Reading a minibinder's interface with a fungal thioesterase domain

The surface this binder covers is a largely hydrophobic helix face, bordered by loops and a few charged side chains. It belongs to a thioesterase domain-containing protein from Strophariaceae. The structures and binding effects here are all a computer model's estimates, and none has been measured.

Target: MSTPNKHWPALSELSPDDSLHISPEAISRISGNAPLSIKEAAVLWYRLLGFRGEKGFGYAVRRRLEVKEVAVEPSPDDPEKLSAKMVCELEVVPDMCNAEGVLSHGCMAGLMDEGSAIALLLMRLTEGGDHVIGVSQTLNVFFHHPAPGVGSRIRIVNRSVSTQDEVGCCQSEIWDIQNHRLIVTGSQLQMMPSTPAPSAGKNQD

Starting binder, 76 residues: GVKVQAKQTPTSITAKLTNLDYEKYKKMFGKYLDDEELFFFFAVLALDRPPADFDFVSGDYDPDTQILIVKLRFKN

A model of the two together, with the target as the first chain:
Amino acid sequence: MSTPNKHWPALSELSPDDSLHISPEAISRISGNAPLSIKEAAVLWYRLLGFRGEKGFGYAVRRRLEVKEVAVEPSPDDPEKLSAKMVCELEVVPDMCNAEGVLSHGCMAGLMDEGSAIALLLMRLTEGGDHVIGVSQTLNVFFHHPAPGVGSRIRIVNRSVSTQDEVGCCQSEIWDIQNHRLIVTGSQLQMMPSTPAPSAGKNQD
Amino acid sequence: GVKVQAKQTPTSITAKLTNLDYEKYKKMFGKYLDDEELFFFFAVLALDRPPADFDFVSGDYDPDTQILIVKLRFKN
Repeated sequence: MSTPNKHWPALSELSPDDSLHISPEAISRISGNAPLSIKEAAVLWYRLLGFRGEKGFGYAVRRRLEVKEVAVEPSPDDPEKLSAKMVCELEVVPDMCNAEGVLSHGCMAGLMDEGSAIALLLMRLTEGGDHVIGVSQTLNVFFHHPAPGVGSRIRIVNRSVSTQDEVGCCQSEIWDIQNHRLIVTGSQLQMMPSTPAPSAGKNQD
Repeated sequence: GVKVQAKQTPTSITAKLTNLDYEKYKKMFGKYLDDEELFFFFAVLALDRPPADFDFVSGDYDPDTQILIVKLRFKN
């Protein structure tokens, strides 16, 4: 009885389609019209952020986060303008909560920061851009209703708004699924890493 | 897809990842992760464990066979 009691499952017991959550089968279960490559990018970028994240709700929260839908769809206000949408769901557990036992503002802000940034990345990838997340300039957050406690499921809806050469805008909202309430909305402005201005383009004044 | 096998001792684990198209992921993440960091990233994904549990020891990728072998040491 002196052997360690923590035992990982044998890796031969894992489904090959789920071993990295990058198998075509696992990615194909994500709804929405985005290509498989864009759905894969959404999942892997969340994993990367969890891999490098050190803020309170690090790897464990991001590991449990479920990407439910990835789509690239026309804007409601202009059918020629595309927007990326990424919908995630997550069950609220104690390590996401404040001392009052409700989902903390910091966790919600972190979820919106990351989710909206990934949605913006997905739109840029759809446009033929590189795998680069920009640098957050602002994150504006507006709370509408009290956050739920442990056991509630939340839905994080992330959207790209605009993808300029060096500036992008994205937004998120978080819903309390069981109570049918919008908890919080947020918008983020991102600046892409600097590149030399092209001398041939007249858009350089 | 990518398949994974592992051997474990009380202080370490070695993960073998097969069918890994590493160049695809290097293109995706290479601006943010060097080769060793990316080896570590895939190993912890495959093991389904937080990176904070480990120190990275070594990694070896063979592009001809698409096999990645990563050695990790448990931190505690």

The target's helix presents Leu44, Trp45, Arg47, Leu48 and Phe51, with Trp8 and the stretch from Asp130 to Ile133 in flanking loops. Each mutant is built on the baseline, the best design so far, and compared with it.

M28K/Y32F alters binder Met28, which rests on the target's Leu44 and His131, and binder Tyr32, which packs against target Trp45 and Val132 and hydrogen-bonds to the Ile133 backbone. How does it stack up against the baseline?

Prediction: Behind it. The binder shifts, and Lys28 trades Leu44 for a salt bridge with target Glu40, while Phe32 only grazes His131. The new charge pair apparently cannot repay the lost packing and hydrogen bond.

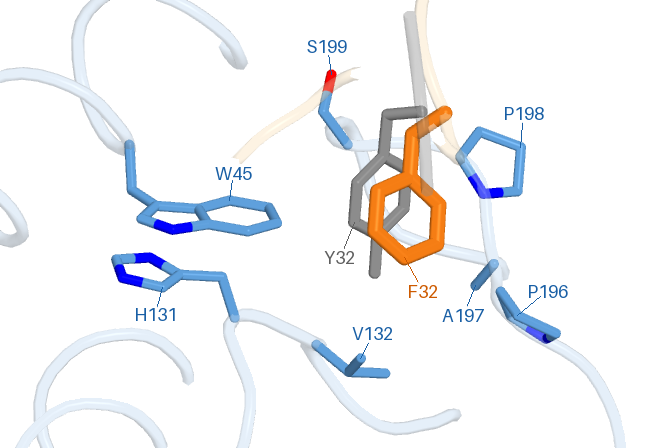
Y32F near target Trp45, His131 and Val132, with the old side chain gray, the new one orange and target residues blue. Each close-up shows one of several predicted models, with close polar atoms joined by dashes; some don't hold up in repeat predictions, and the text doesn't count them.

F29H/A46K changes binder Phe29, seated on target Leu44, Trp45 and Leu48, and binder Ala46, which brushes target Ser19 and Leu20. The verdict?

Prediction: Highly detrimental. The model finds no convincing placement for the binder. A polar ring may suit that greasy patch poorly, though the long lysine could also be responsible.

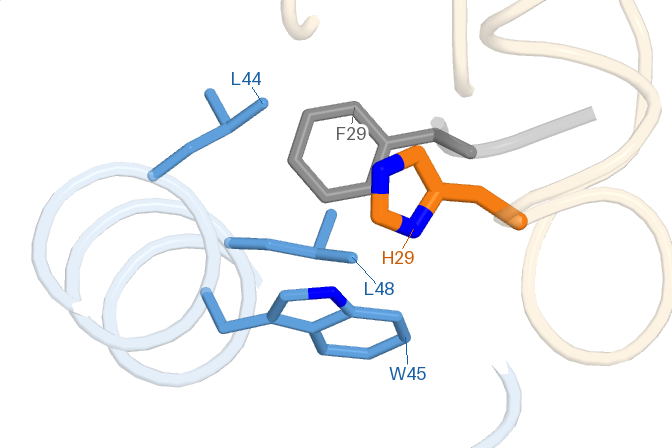
F29H with target Leu44, Trp45 and Leu48.

In the binder's second helix, F40I/L45Y replaces Phe40, lying against target Phe51, and Leu45, lying against target Arg47. Does it hurt binding?

Prediction: Yes, it hurts. Both new side chains keep the same partners, so the contacts leave the decline unexplained.

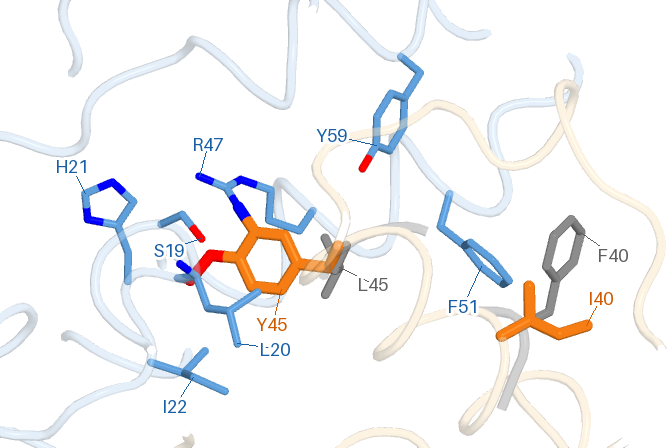
F40I/L45Y with target residues including Ile22, Arg47 and Phe51.

F42L/F74L shrinks two binder phenylalanines: Phe42 skims target Leu20 and Ile22, and Phe74 packs against target Trp8. Good or bad for binding?

Prediction: Good, and this mutant becomes the baseline. Leu42 still skims Leu20, and Leu74 has no lasting target contact. The binder resettles, bringing its Lys7 and Thr14 onto Trp8 and its Tyr25 onto Leu20, though Tyr25 loses a hydrogen bond to target Glu40. The smaller side chains may allow a better overall seating.

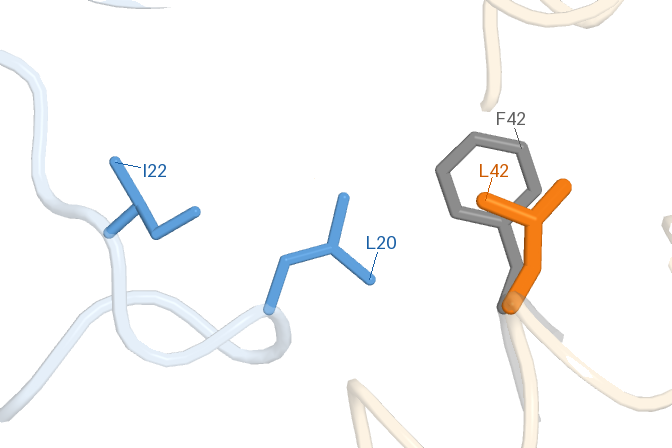
F42L with target Leu20 and Ile22.

A6I/P51L involves binder Ala6, at the edge of target Trp8 and Pro9, and binder Pro51, resting on target Phe51 and Tyr59. How does it compare with the baseline?

Prediction: It falls behind. Ile6 makes only glancing contacts, and Leu51 exchanges Tyr59 for target Glu54. Proline's rigid ring may hold this binder loop against both aromatics.

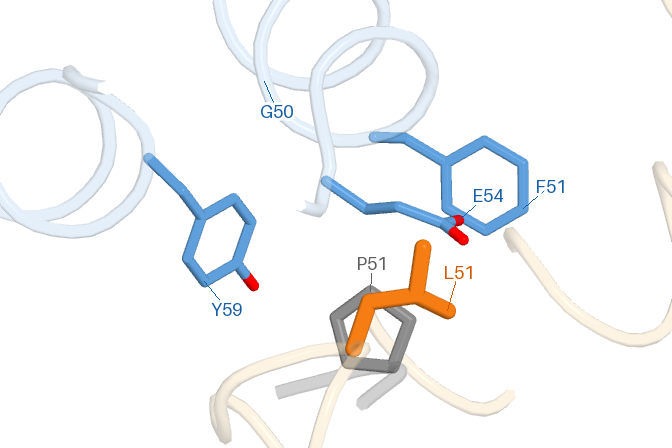
P51L with target Phe51, Glu54 and Tyr59.

R49L/G59A swaps binder Arg49, which just reaches target Tyr59, and binder Gly59, which has no regular partner on the target. What is the verdict?

Prediction: Neutral, so the baseline stays. Leu49 packs on target Trp8 and hydrogen-bonds through its backbone to Tyr59, while Ala59 stays clear. Binder Phe54 also meets Trp8, but Lys7 and Thr14 leave it, so gains and losses may cancel.

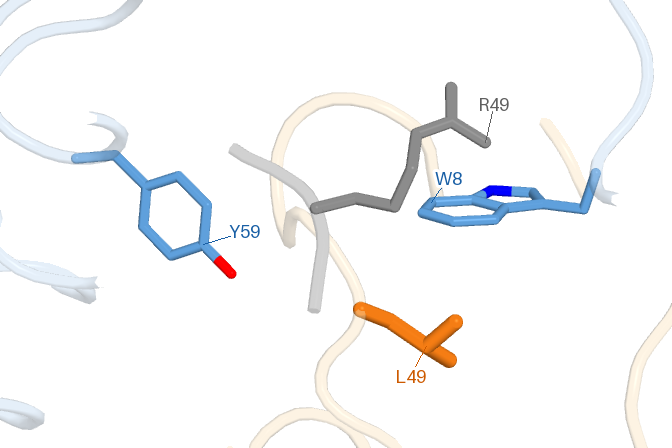
R49L with target Trp8 and Tyr59.

K31M/Y32I changes binder Lys31, which pairs with target Asp130 and leans on Val132, together with Tyr32, the binder's link to Trp45, Val132 and Ile133. Does binding suffer?

Prediction: Yes. Met31 keeps Val132 without the salt bridge. Ile32 packs on target Trp45 and Leu48 but lets go of the loop. Hydrophobic contact alone seems a poor substitute for the polar links.

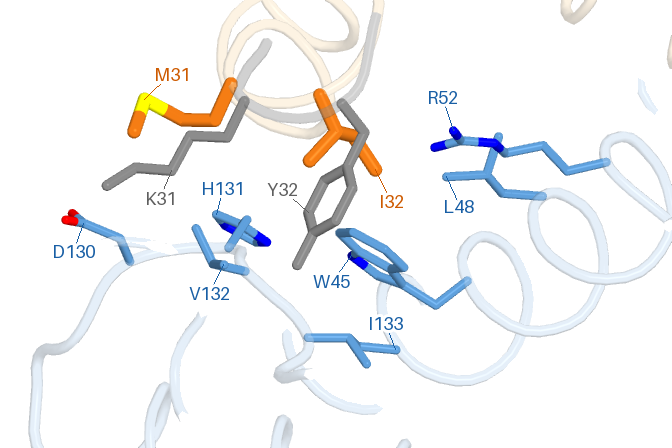
K31M/Y32I with target Trp45, Leu48, Asp130, Val132 and Ile133.

Q5M/K24E/Y32W alters binder Gln5, which grazes target Leu11, binder Lys24, salt-bridged to target Glu40, and again Tyr32, between the target's helix and loop. Good or bad?

Prediction: Very bad. The binder moves, and neither Met5 nor Glu24 holds a contact. Trp32 packs against target Trp45, Leu48 and Ile133 but makes no hydrogen bond. That loss probably compounds the effect of putting an acid near Glu40.

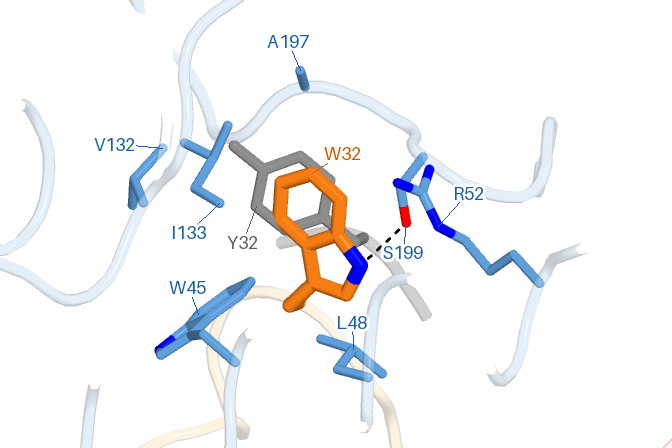
Y32W with target Trp45, Leu48, Val132 and Ile133.

F29L/F40W exchanges binder Phe29, spanning target Leu44, Trp45 and Leu48, and binder Phe40, on target Phe51. Where does it stand against the baseline?

Prediction: Far behind. Trp40 still meets Phe51, but Leu29 retains only Trp45. Leucine may be too small to cover the patch, although the bulky tryptophan could share the blame.

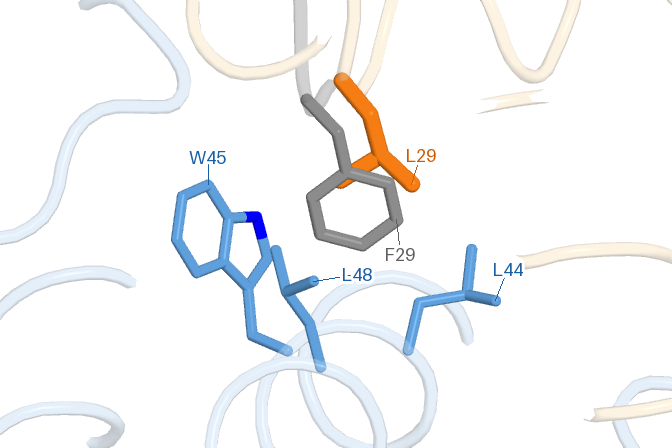
F29L with target Leu44, Trp45 and Leu48.

F29T/R49L pairs another substitute for binder Phe29, on that same hydrophobic patch, with a change at Arg49, the binder's light contact with target Tyr59. The verdict?

Prediction: Detrimental. In a shifted complex, Thr29 hardly reaches Leu44 and Leu48, while Leu49 again finds target Trp8. Since R49L appears in an earlier neutral mutant, losing the phenyl ring is the likelier cause.

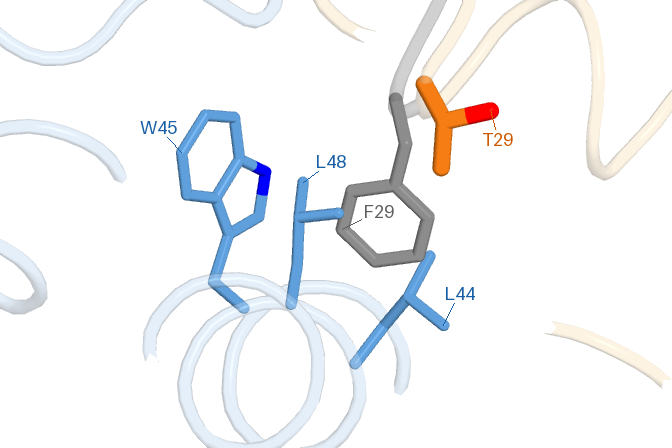
F29T with target Leu44, Trp45 and Leu48.

K7E/K31N removes two binder lysines: Lys7 lies on target Trp8, and Lys31 contacts target Asp130 and Val132. Does this hurt binding?

Prediction: No, binding is essentially unchanged, and the baseline stands. The binder shifts, Glu7 leaves Trp8, and Asn31 keeps only Val132. The Asp130 salt bridge looks dispensable, which points toward Y32I as the trouble in K31M/Y32I.

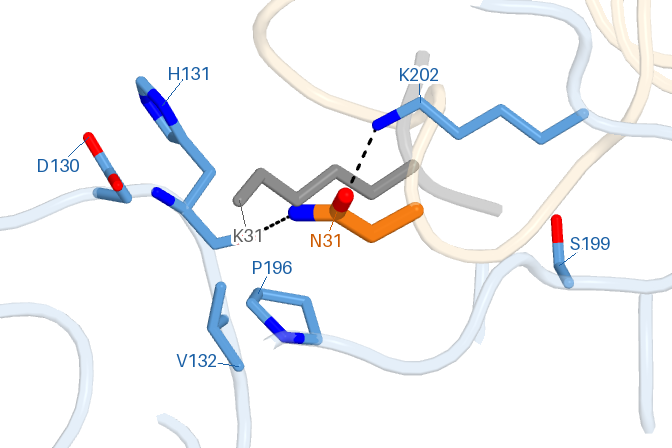
K31N with target Asp130, His131 and Val132.

M28G/Y32F/R49L changes binder Met28, on target Leu44 and His131, binder Tyr32, on Trp45, Val132 and Ile133, and binder Arg49, beside Tyr59. Good or bad for binding?

Prediction: Severely bad. No reliable bound arrangement emerges. Glycine removes a packing side chain and tends to loosen helices, while phenylalanine lacks tyrosine's hydroxyl, so two neighboring supports plausibly fail together.

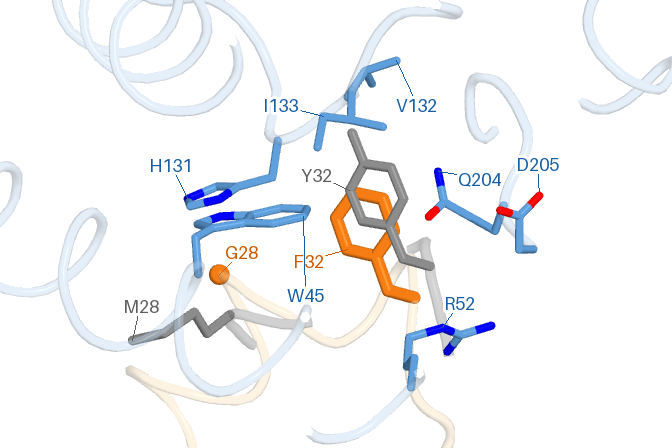
M28G/Y32F with target Trp45, His131, Val132 and Ile133.

F41Y/R49Y puts tyrosines in place of binder Phe41, which touches target Arg47, Leu48 and Phe51, and binder Arg49, at the fringe of target Tyr59. How does it measure up to the baseline?

Prediction: It trails. Tyr49 reaches target Trp8 and Pro9, but Tyr41 loses Arg47. An added hydroxyl may sit badly in this mostly nonpolar spot, though the two changes cannot be separated.

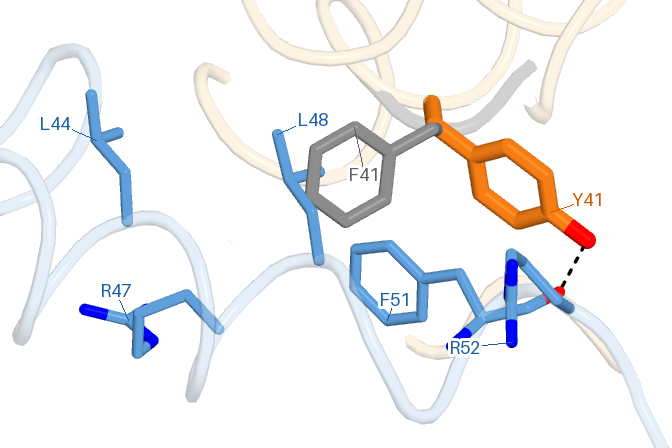
F41Y with target Arg47, Leu48 and Phe51.

G1D/A52E/L72V changes binder Gly1, Ala52 and Leu72, none of which keeps a regular contact with the target. What is the verdict?

Prediction: Beneficial, making this the new baseline. Asp1 brushes target Pro24, Glu52 and Val72 stay out of contact, and binder Lys7 and Thr14 come off target Trp8. The contacts do not account for the gain; an effect on the binder's fold or charge is possible.

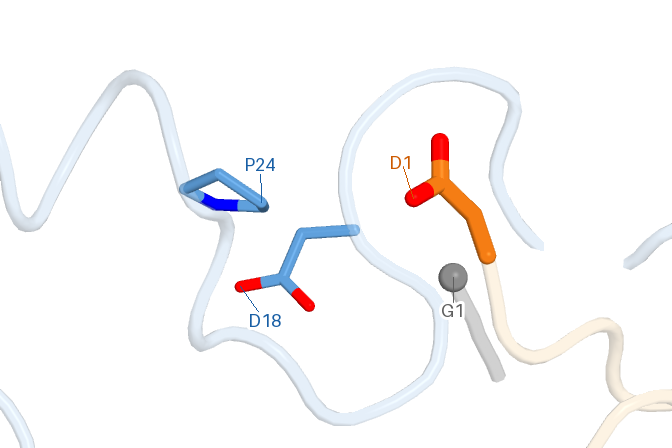
G1D with target Asp18 and Pro24.

E37V/N76L replaces binder Glu37, which grazes target Phe51, and binder Asn76, which has no settled partner. Does it hurt binding?

Prediction: Yes, it does. Val37 now packs against Phe51 and Leu76 stays free, so the contacts offer no explanation. Added hydrophobic contact evidently guarantees nothing.

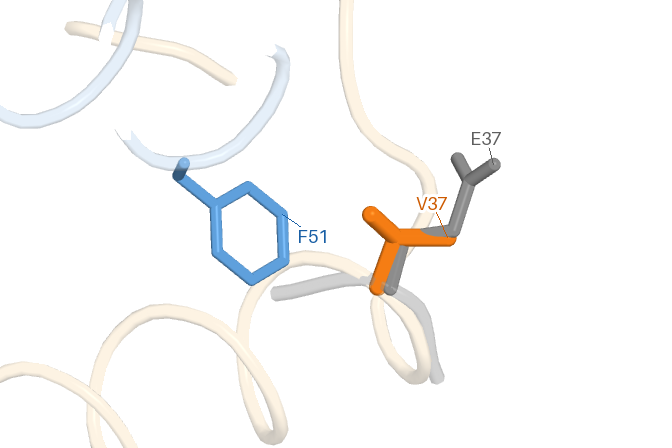
E37V with target Phe51.

K31N/L33W/P51S alters binder Lys31, on target Asp130 and Val132, binder Leu33, on target Leu48, and binder Pro51, on target Phe51 and Tyr59. Good or bad?

Prediction: Very bad. Asn31 drops the salt bridge, Trp33 adds target Trp45, and Ser51 hydrogen-bonds to the Phe51 backbone but loses Tyr59. The binder shifts, and its Phe41 leaves target Arg47. K31N seems tolerated earlier, so tryptophan's bulk or the missing proline is more suspect.

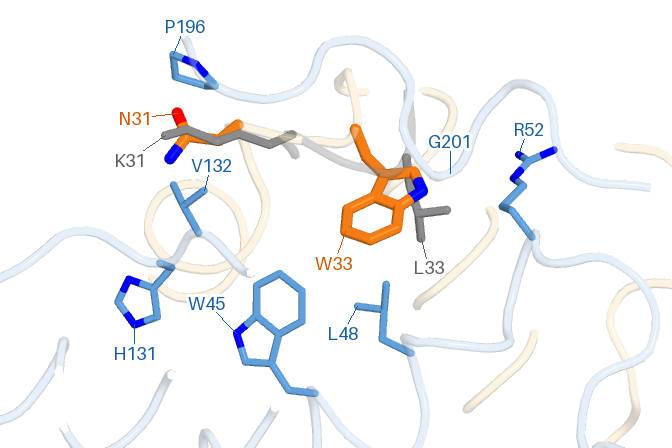
K31N/L33W with target Trp45, Leu48 and Val132.

M28F/L45V changes binder Met28, now touching target Ala41, Leu44 and His131, and binder Leu45, against target Arg47. How does it stack up against the baseline?

Prediction: Behind it. Phe28 keeps only His131, while Val45 touches Leu44 and Arg47. The binder slides, breaking its salt bridges to target Asp130 and Arg63. Flexible methionine may fit here better than a rigid ring.

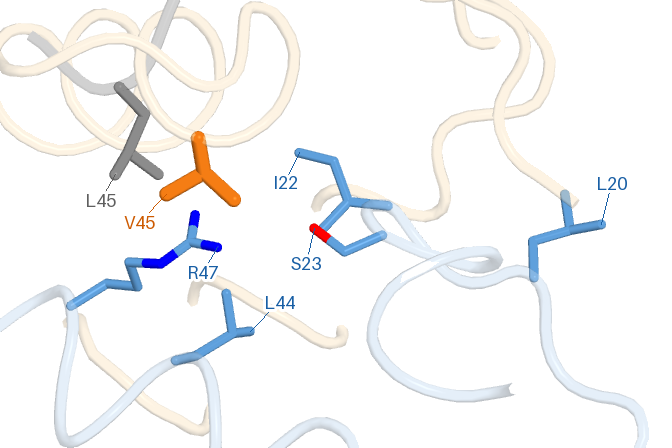
L45V with target residues including Leu44 and Arg47.

F40K/R49L replaces binder Phe40, on target Phe51, and binder Arg49, which in this baseline lies on target Trp8. The verdict?

Prediction: Neutral, and the baseline is kept. The binder shifts, Leu49 meets target Pro9, and Lys40 still packs against Phe51, presumably through its hydrocarbon stem. Position 40 seems not to require a ring.

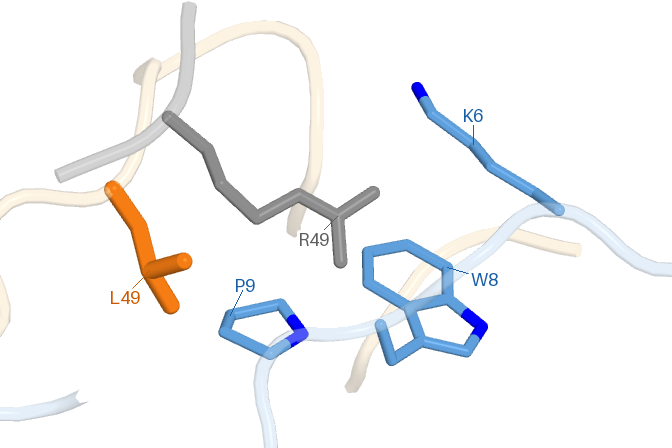
R49L with target Lys6, Trp8 and Pro9.

The best design overall carries G1D/F42L/A52E/L72V/F74L. It is predicted to bind far better than the starting binder, with a confidently modelled interface.

Final binder: DVKVQAKQTPTSITAKLTNLDYEKYKKMFGKYLDDEELFFFLAVLALDRPPEDFDFVSGDYDPDTQILIVKVRLKN

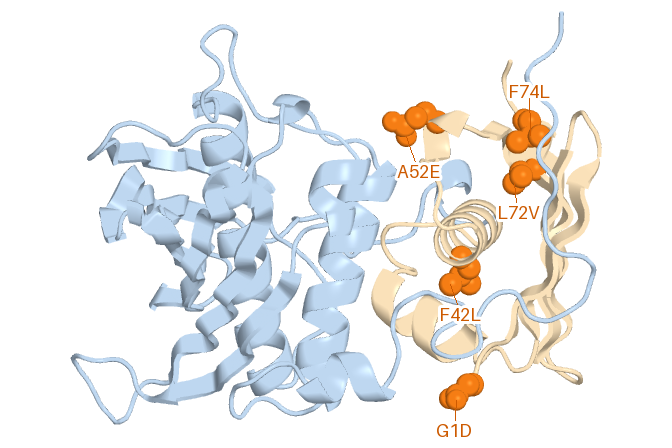
The final complex, with the target pale blue, the binder pale orange and side chains that differ from the start as orange spheres.

Every mutant combines changes, so lessons about single positions are inferences. The predictions favor keeping the binder's Met28, Phe29 and Tyr32: a flexible hydrophobic chain between target Leu44 and His131, a phenyl ring across Leu44, Trp45 and Leu48, and an aromatic that can hydrogen-bond to the Ile133 backbone. They also favor binder Leu33 on target Leu48, Phe41 and Leu45 along target Arg47, and Pro51 against target Phe51 and Tyr59. Salt bridges from binder Lys24 to Glu40 and binder Asp48 to Arg63 line the rim.

Binder positions 7, 31, 40 and 49 look more forgiving, each accepting at least one quite different side chain. The modelled gains come from the margins and from residues outside the interface, including smaller hydrophobics at 42, 72 and 74. The predictions argue against a smaller or polar residue at 29, an acid at 24, giving up the tyrosine at 32, and adding bulk merely to collect contacts.